The site on this DUF4130 domain-containing protein from Bacillota poses a mixed chemical problem. Leucines and phenylalanines lie among lysines, arginines and a few acids, so a binder has to cover greasy surface while accommodating the charges around it. No experiment stands behind what follows: the structures and the outcomes are all computed predictions.

Target sequence: MIHYIYDGSFEGILTAIYHAYYNKEIPEQILSQDDLQESLMVRKVYIETDMEKADKVYHSVETKISKQAMKNIFYVYLSEERDRGTMIYQYLKLGWKMGKSIDGNLKNNHVLVVQNMYKKVSKEIHLMLGLVRFKELKNDLLYAAIEPDYNIVFALADHFAERISNERWIIHDIRRNIAVVYNKEEWLLTELKLKGDIELHKEEESYQKLWKQYFKSISIENKVNPRLQKGYMPVRYWKHLIEK

Starting minibinder: MKTPEEFLEAIENDEDREELAEEFIEHVEENLEKMNKKEKAEYLEALLDMLVELIERMDDDDEDGIELLSELIFLINELNIALRKEDDDDDDDD

This is the structural model for those sequences.
Amino acid sequence: MIHYIYDGSFEGILTAIYHAYYNKEIPEQILSQDDLQESLMVRKVYIETDMEKADKVYHSVETKISKQAMKNIFYVYLSEERDRGTMIYQYLKLGWKMGKSIDGNLKNNHVLVVQNMYKKVSKEIHLMLGLVRFKELKNDLLYAAIEPDYNIVFALADHFAERISNERWIIHDIRRNIAVVYNKEEWLLTELKLKGDIELHKEEESYQKLWKQYFKSISIENKVNPRLQKGYMPVRYWKHLIEK
Amino acid sequence: MKTPEEFLEAIENDEDREELAEEFIEHVEENLEKMNKKEKAEYLEALLDMLVELIERMDDDDEDGIELLSELIFLINELNIALRKEDDDDDDDD
């Protein structure tokens, strides 16, 4: 049995799939290195993430299958299911044979599980629009904390930036210690960790400091580099996949 | 006169959803005119709870219905944020 091991990123999954086709191998599973189980009966192939190979797979999925298929597999990635790499791989193998019609093939279990996961993730995004309940901090800063099952906080950002564009706000995924911060012009994903049982008004001083440092840096305009974002977030593709 | 809950249940049944949503918004706005700031905040929060509960009940396959209810959520959120800008002197202590 062969397992492909990737770094946990979406680009890592796409790179692993590229290698499966280029090497003409059929890995039994594509697993994140964070989810490994020890097994002496498995040949492990470690895949180094390669952005050019990931881009080639991305474009192949969009042009030879569909834009919806690309969105489907990205949502499966957001689910953080342990076997998300394998689910995406099996779905795409069939998709390259069937093209656009793959999503009508609901009798195939590989299609069905991807379709069901896409719908669950999509539904949670919409539920979270109602579960984001802003509380006003000082200086007209709005703050909301959420605990989504799926890694979807940055999927909410464009929804709120489009509709609540004249307010400064923070949407904080306290389960994952990440937040979206919006300054009335653009938003940024950042790590945000709270320690202990801090009441909201006691935490206001921490958010005031983060706010001043971060938004002063961003308000130097289009020259701002998101210094707080980590490379493990899949910012390369997600704006095109979530906004529609 | 339908309650907001009755409007939302009618939307779930997939009949003229956009028209029902417009009627829902009009009734919400009419109700808000009769409330003070504290009552408005509680009312809007209750509406958000109802909208979330309705989305939870909907078929995962009903993407158009889920999206429509998400639009209502945004409208209620906009009203809720606008409420914080109102003069909090709803005490008519002249």

The binder meets the target mainly with its third and fourth helices. It has 94 residues, so any residue numbered above 100 here is the target's. Each variant is made from, and compared with, the parent sequence, meaning the best design so far.

Start with Asp49 to Ala, in the third helix, where the aspartate forms a salt bridge with Arg133. This variant's affinity is estimated to be far lower than the parent's. No reliable binding arrangement emerges, and the swap is dropped. Alanine cannot pair with arginine, so the bridge probably matters, even with the binder's Glu45 serving the same residue.

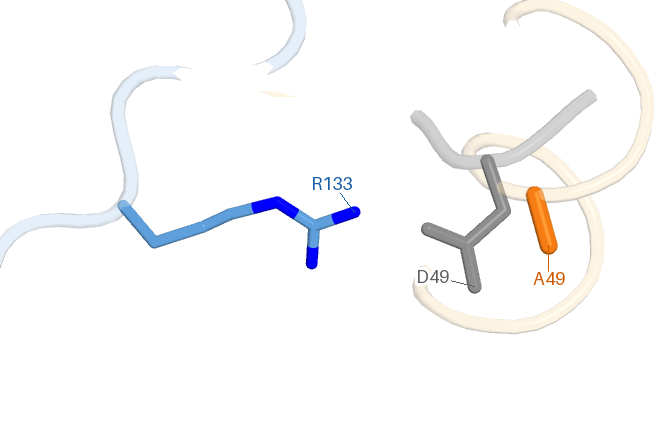
Asp49 to Ala beside Arg133, with the old side chain in gray, the new one in orange and target residues in blue. The close-ups each come from a single predicted structure, whose polar contacts are dashed; only those that persist from model to model count as bonds in the text.

Arg84 to Ile changes a fourth-helix residue that only grazes Glu136. The prediction flags an affinity gain, and this becomes the parent sequence. Isoleucine packs against Phe134 and Glu136, while neighboring Lys85 gains a salt bridge to Glu136 and a hydrogen bond to the backbone of Asp140. A compact hydrophobe seems to use this surface better than a long, flexible cation.

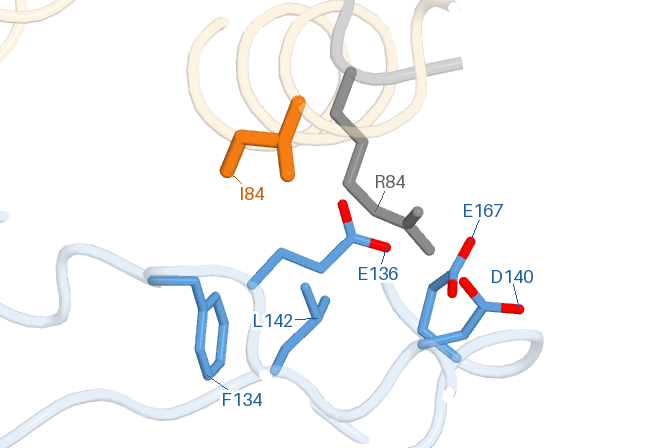
Arg84 to Ile, with Phe134, Glu136 and Asp140.

Ile84 to Glu replaces that residue resting on Phe134 and Glu136. The predicted outcome is a large loss of affinity, so isoleucine stays. Glutamate merely brushes Phe134, Lys135 and Glu136. Lys85 loses its backbone hydrogen bond, and Val52 its contact with Leu131. The likely cost is lost packing, plus an acid placed beside another acid.

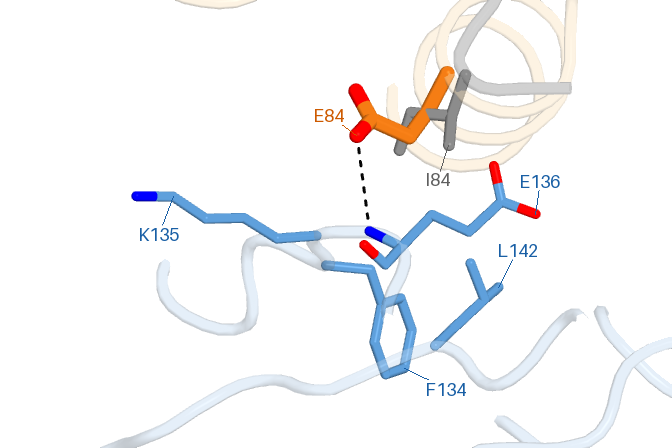
Ile84 to Glu, with Phe134, Lys135 and Glu136.

Glu63 to Gln alters a fourth-helix residue with no consistent target contact. In the model, the variant engages the target about as strongly as the parent, which is retained. Glutamine just reaches Lys119 and Ser122, apparently too lightly to matter.

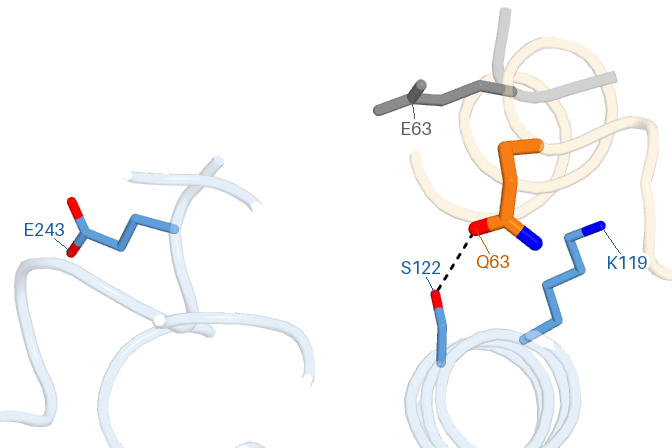
Glu63 to Gln near Lys119 and Ser122.

Asn77 to Phe swaps out a fourth-helix amide that hydrogen bonds to the backbone of Leu129. Estimated affinity falls far below the parent's, and asparagine stays. The ring does pack against Val132 and Phe160, but the bridge from Glu45 to Arg133 and the backbone bond from Lys85 to Asp140 disappear. Added hydrophobic contact apparently cannot make up for removing a hydrogen bond and forcing in a bulky ring.

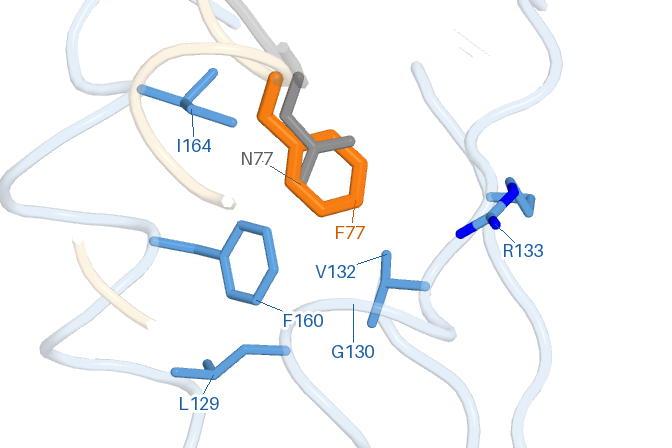
Asn77 to Phe among Leu129, Val132 and Phe160.

Asp61 to Ser sits in the loop between the two helices, where aspartate makes a salt bridge with Lys119. The prediction suggests little change in affinity, and the parent stands. Serine still lies against Lys119 without the charge pairing. This bridge may be worth little because it is peripheral and water competes for it.

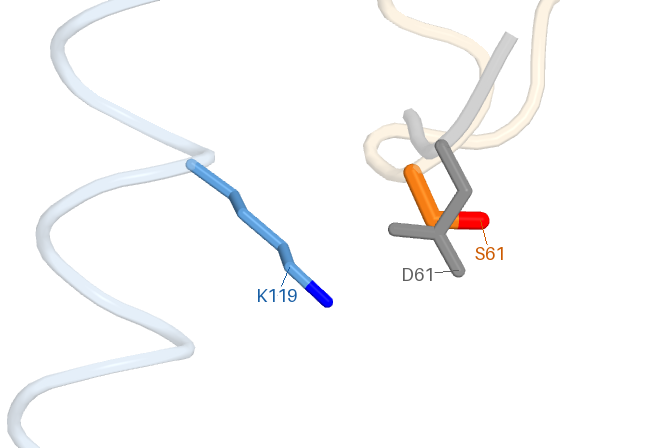
Asp61 to Ser beside Lys119.

Glu45 to Arg comes together with Ile81 to Lys. The third-helix glutamate pairs with Arg133, and the fourth-helix isoleucine packs against Phe134 and Ile164. A large loss of affinity is predicted, and neither swap is kept. The model finds no convincing complex. One swap sets arginine against arginine and the other puts a charge on a hydrophobic patch, so either could be responsible.

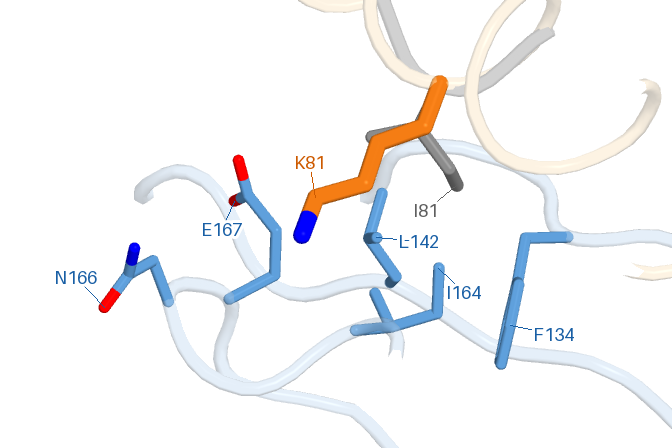
Ile81 to Lys, overlaid on the parent's pose, near Phe134, Leu142 and Ile164.

Ile66 to Leu is paired with Phe74 to Leu, both in the fourth helix. Ile66 rests on His126, while Phe74 contacts Leu129, His159, Phe160 and Arg163. The modelled variant binds more strongly and becomes the parent sequence. Both leucines keep their predecessors' partners, and Asn77 now also packs against Phe160. A smaller residue at 74 may let the helix settle, or leucine may suit the helix better at 66, but neither swap can be credited alone.

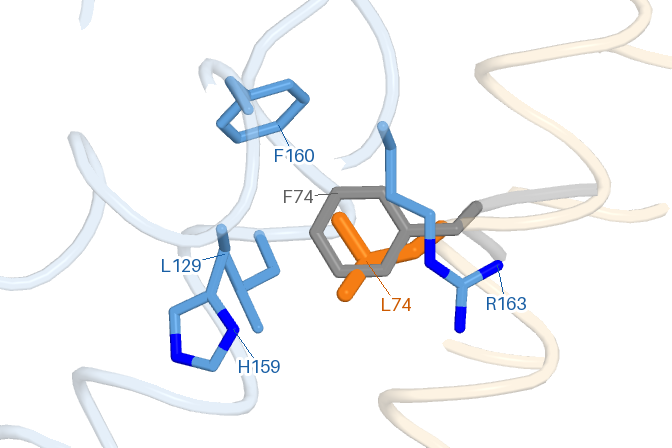
Phe74 to Leu, with Leu129, His159, Phe160 and Arg163.

Ile73 to Ser changes the fourth-helix residue lying over Leu129 and Gly130. Affinity is estimated to be far lower, so the swap is discarded. Serine still touches Leu129 and hydrogen bonds to the backbone of His126, but the binder shifts. Asp49 loses Arg133, Val52 leaves Leu127 and Gly130, and Asp88 ends up near the like-charged Glu136. Glycine has no side chain, so the binder probably has to supply the bulk here.

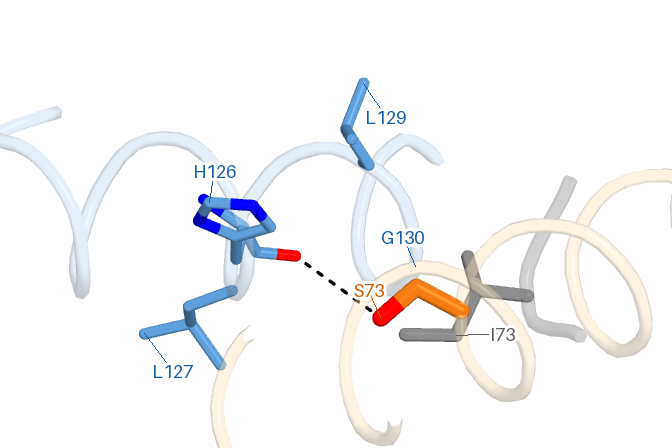
Ile73 to Ser, with His126, Leu129 and Gly130.

Glu56 to Leu is combined with Glu67 to Asp. Glu56, in the third helix, packs against Leu127 and bonds to Lys123 through its backbone, while Glu67, in the fourth, skims His126. The model points to essentially unchanged affinity, and the parent is kept. Those contacts all persist, and Glu63 gains a hydrogen bond to Tyr118. A backbone bond needs no particular side chain, which may explain the tolerance at 56.

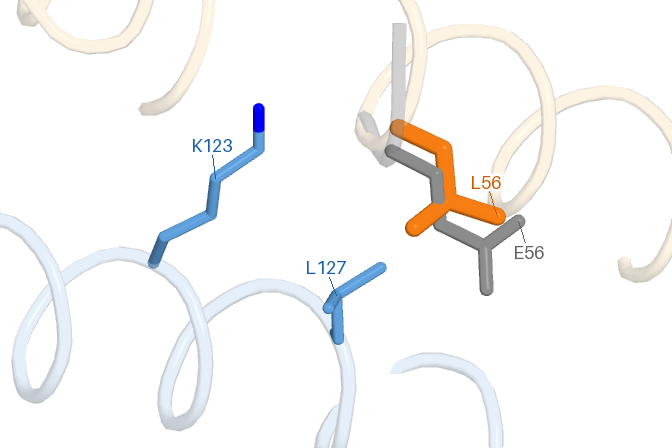
Glu56 to Leu beside Lys123 and Leu127.

Leu66 to Phe and Ser70 to Tyr change two residues that pack against His126, the serine also hydrogen bonding to it. The predicted outcome is a steep drop in affinity, and both are set aside. No dependable pose is found. Two aromatic rings a helical turn apart may crowd the histidine, though their separate effects are unknown.

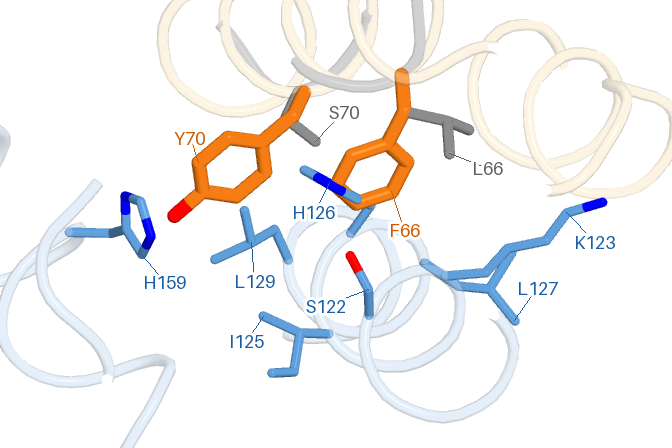
Ser70 to Tyr and Leu66 to Phe, overlaid on the parent's pose, around His126 and Leu129.

Glu67 to Asp, now alone, shortens the acid that skims His126. Modelled binding is about as strong as before, so the parent stays. Aspartate touches the histidine just as lightly. Glu63 bonds to Tyr118, while Val52 loses contact with Leu127 and Leu74 with Leu129, with no evident net effect.

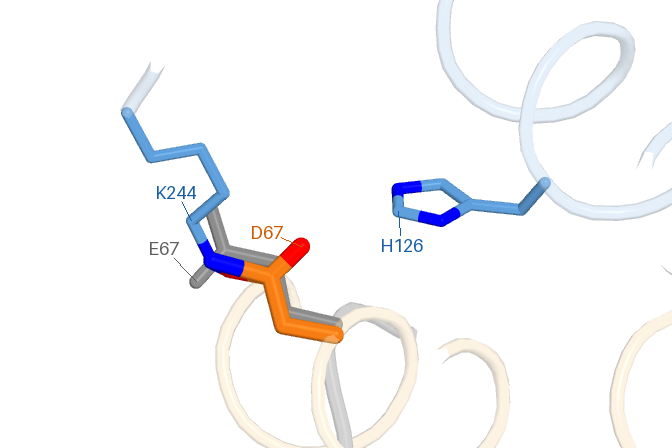
Glu67 to Asp near His126 and Lys244.

Ser70 to Gly removes the side chain that packs and hydrogen bonds with His126. Estimated affinity is close to the parent's, and the swap is not adopted. Glycine only grazes His126 and Leu129. Glu63 again bonds to Tyr118, and Lys85 loses a salt bridge with Asp140. The serine's hydrogen bond therefore looks dispensable.

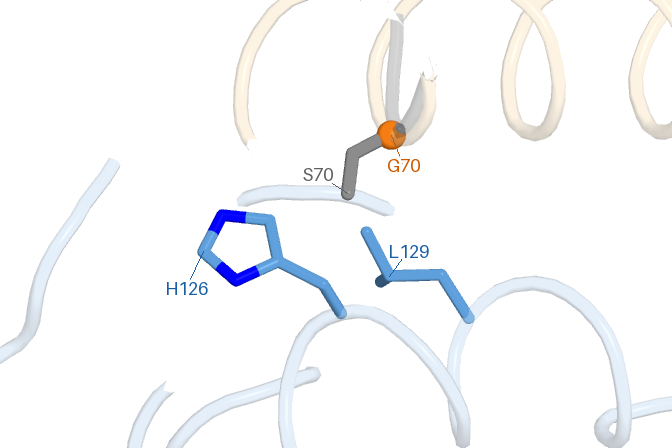
Ser70 to Gly, with His126 and Leu129.

Glu56 to Gln comes with Glu71 to Trp. The first contacts Lys123 and Leu127, and the second, in the fourth helix, just reaches Arg163. The prediction flags no real change in affinity, leaving the parent in place. Glutamine preserves the contacts at 56, and the Glu63 bond to Tyr118 reappears. Tryptophan hardly touches Arg163, suggesting that it points mostly into solvent.

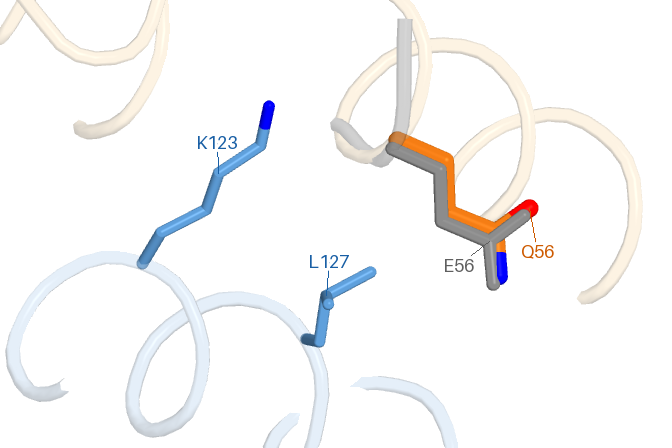
Glu56 to Gln beside Lys123 and Leu127.

Ser70 to Gln is paired with Ile81 to Lys. The serine contacts His126, and the isoleucine covers Phe134, Leu142 and Ile164. A large loss of affinity is predicted, and the pair is dropped. The model gives no trustworthy arrangement. Both variants carrying Lys81 fare this way, which casts suspicion on burying that charge, but both that enlarge position 70 do too. Neither change is tested alone.

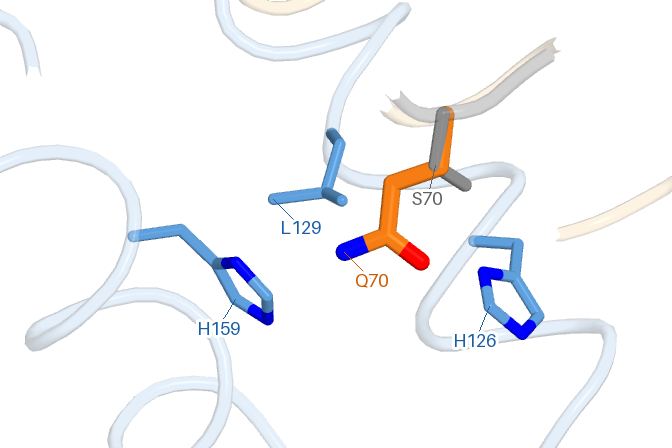
Ser70 to Gln, overlaid on the parent's pose, near His126, Leu129 and His159.

Glu71 to Met and Leu75 to Lys alter two fourth-helix residues at the fringe of Arg163. The variant is modelled to bind about as strongly as the parent, which is retained. Methionine makes no lasting contact, lysine only brushes Arg163, and Val52 loses touch with Leu127. Both positions seem to lie outside the main interface.

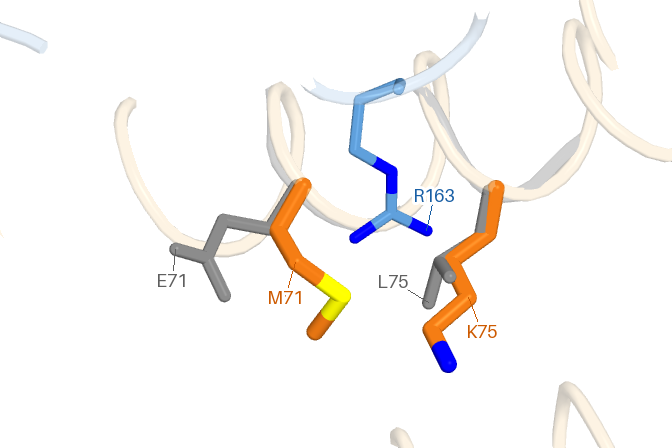
Leu75 to Lys and Glu71 to Met near Arg163.

The best design overall carries Arg84 to Ile, Ile66 to Leu and Phe74 to Leu. It is predicted to bind far better than the starting design, with a confidently modelled interface.

Final sequence: MKTPEEFLEAIENDEDREELAEEFIEHVEENLEKMNKKEKAEYLEALLDMLVELIERMDDDDEDGLELLSELILLINELNIALIKEDDDDDDDD

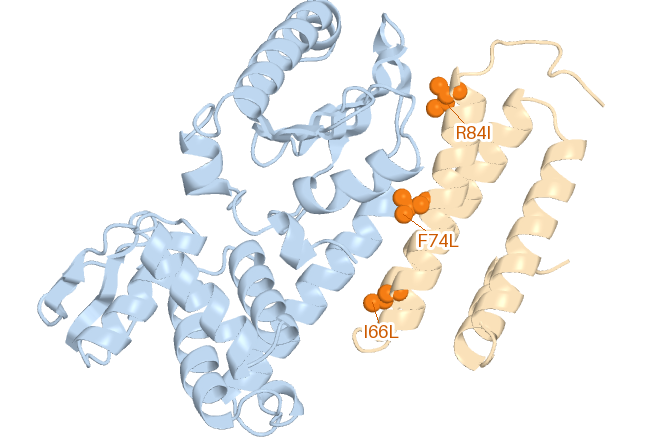
The final complex, with the target in pale blue, the binder in pale orange and the changed side chains as orange spheres.

For this target, the predictions favor an aliphatic binder face: Val52, Ile55, Leu66, Ile73 and Leu74 along the target helix from His126 to Leu131, Ile81 on Phe134, Leu142 and Ile164, and Ile84 beside Glu136. They also favor particular polar partners, with Asp49 and probably Glu45 at Arg133, Asn77 on the backbone of Leu129, and Lys85 among Glu136, Asp140 and Glu167. Positions 56, 61, 63, 67, 71 and 75 tolerate the swaps tried, and 70 accepts serine or glycine.

The predictions argue against removing the acid at 49, shrinking 73 to serine, putting a ring at 77 or placing an acid at 84. On the weaker evidence of paired swaps, they also discourage a positive charge at 45 or 81 and extra bulk at 66 and 70.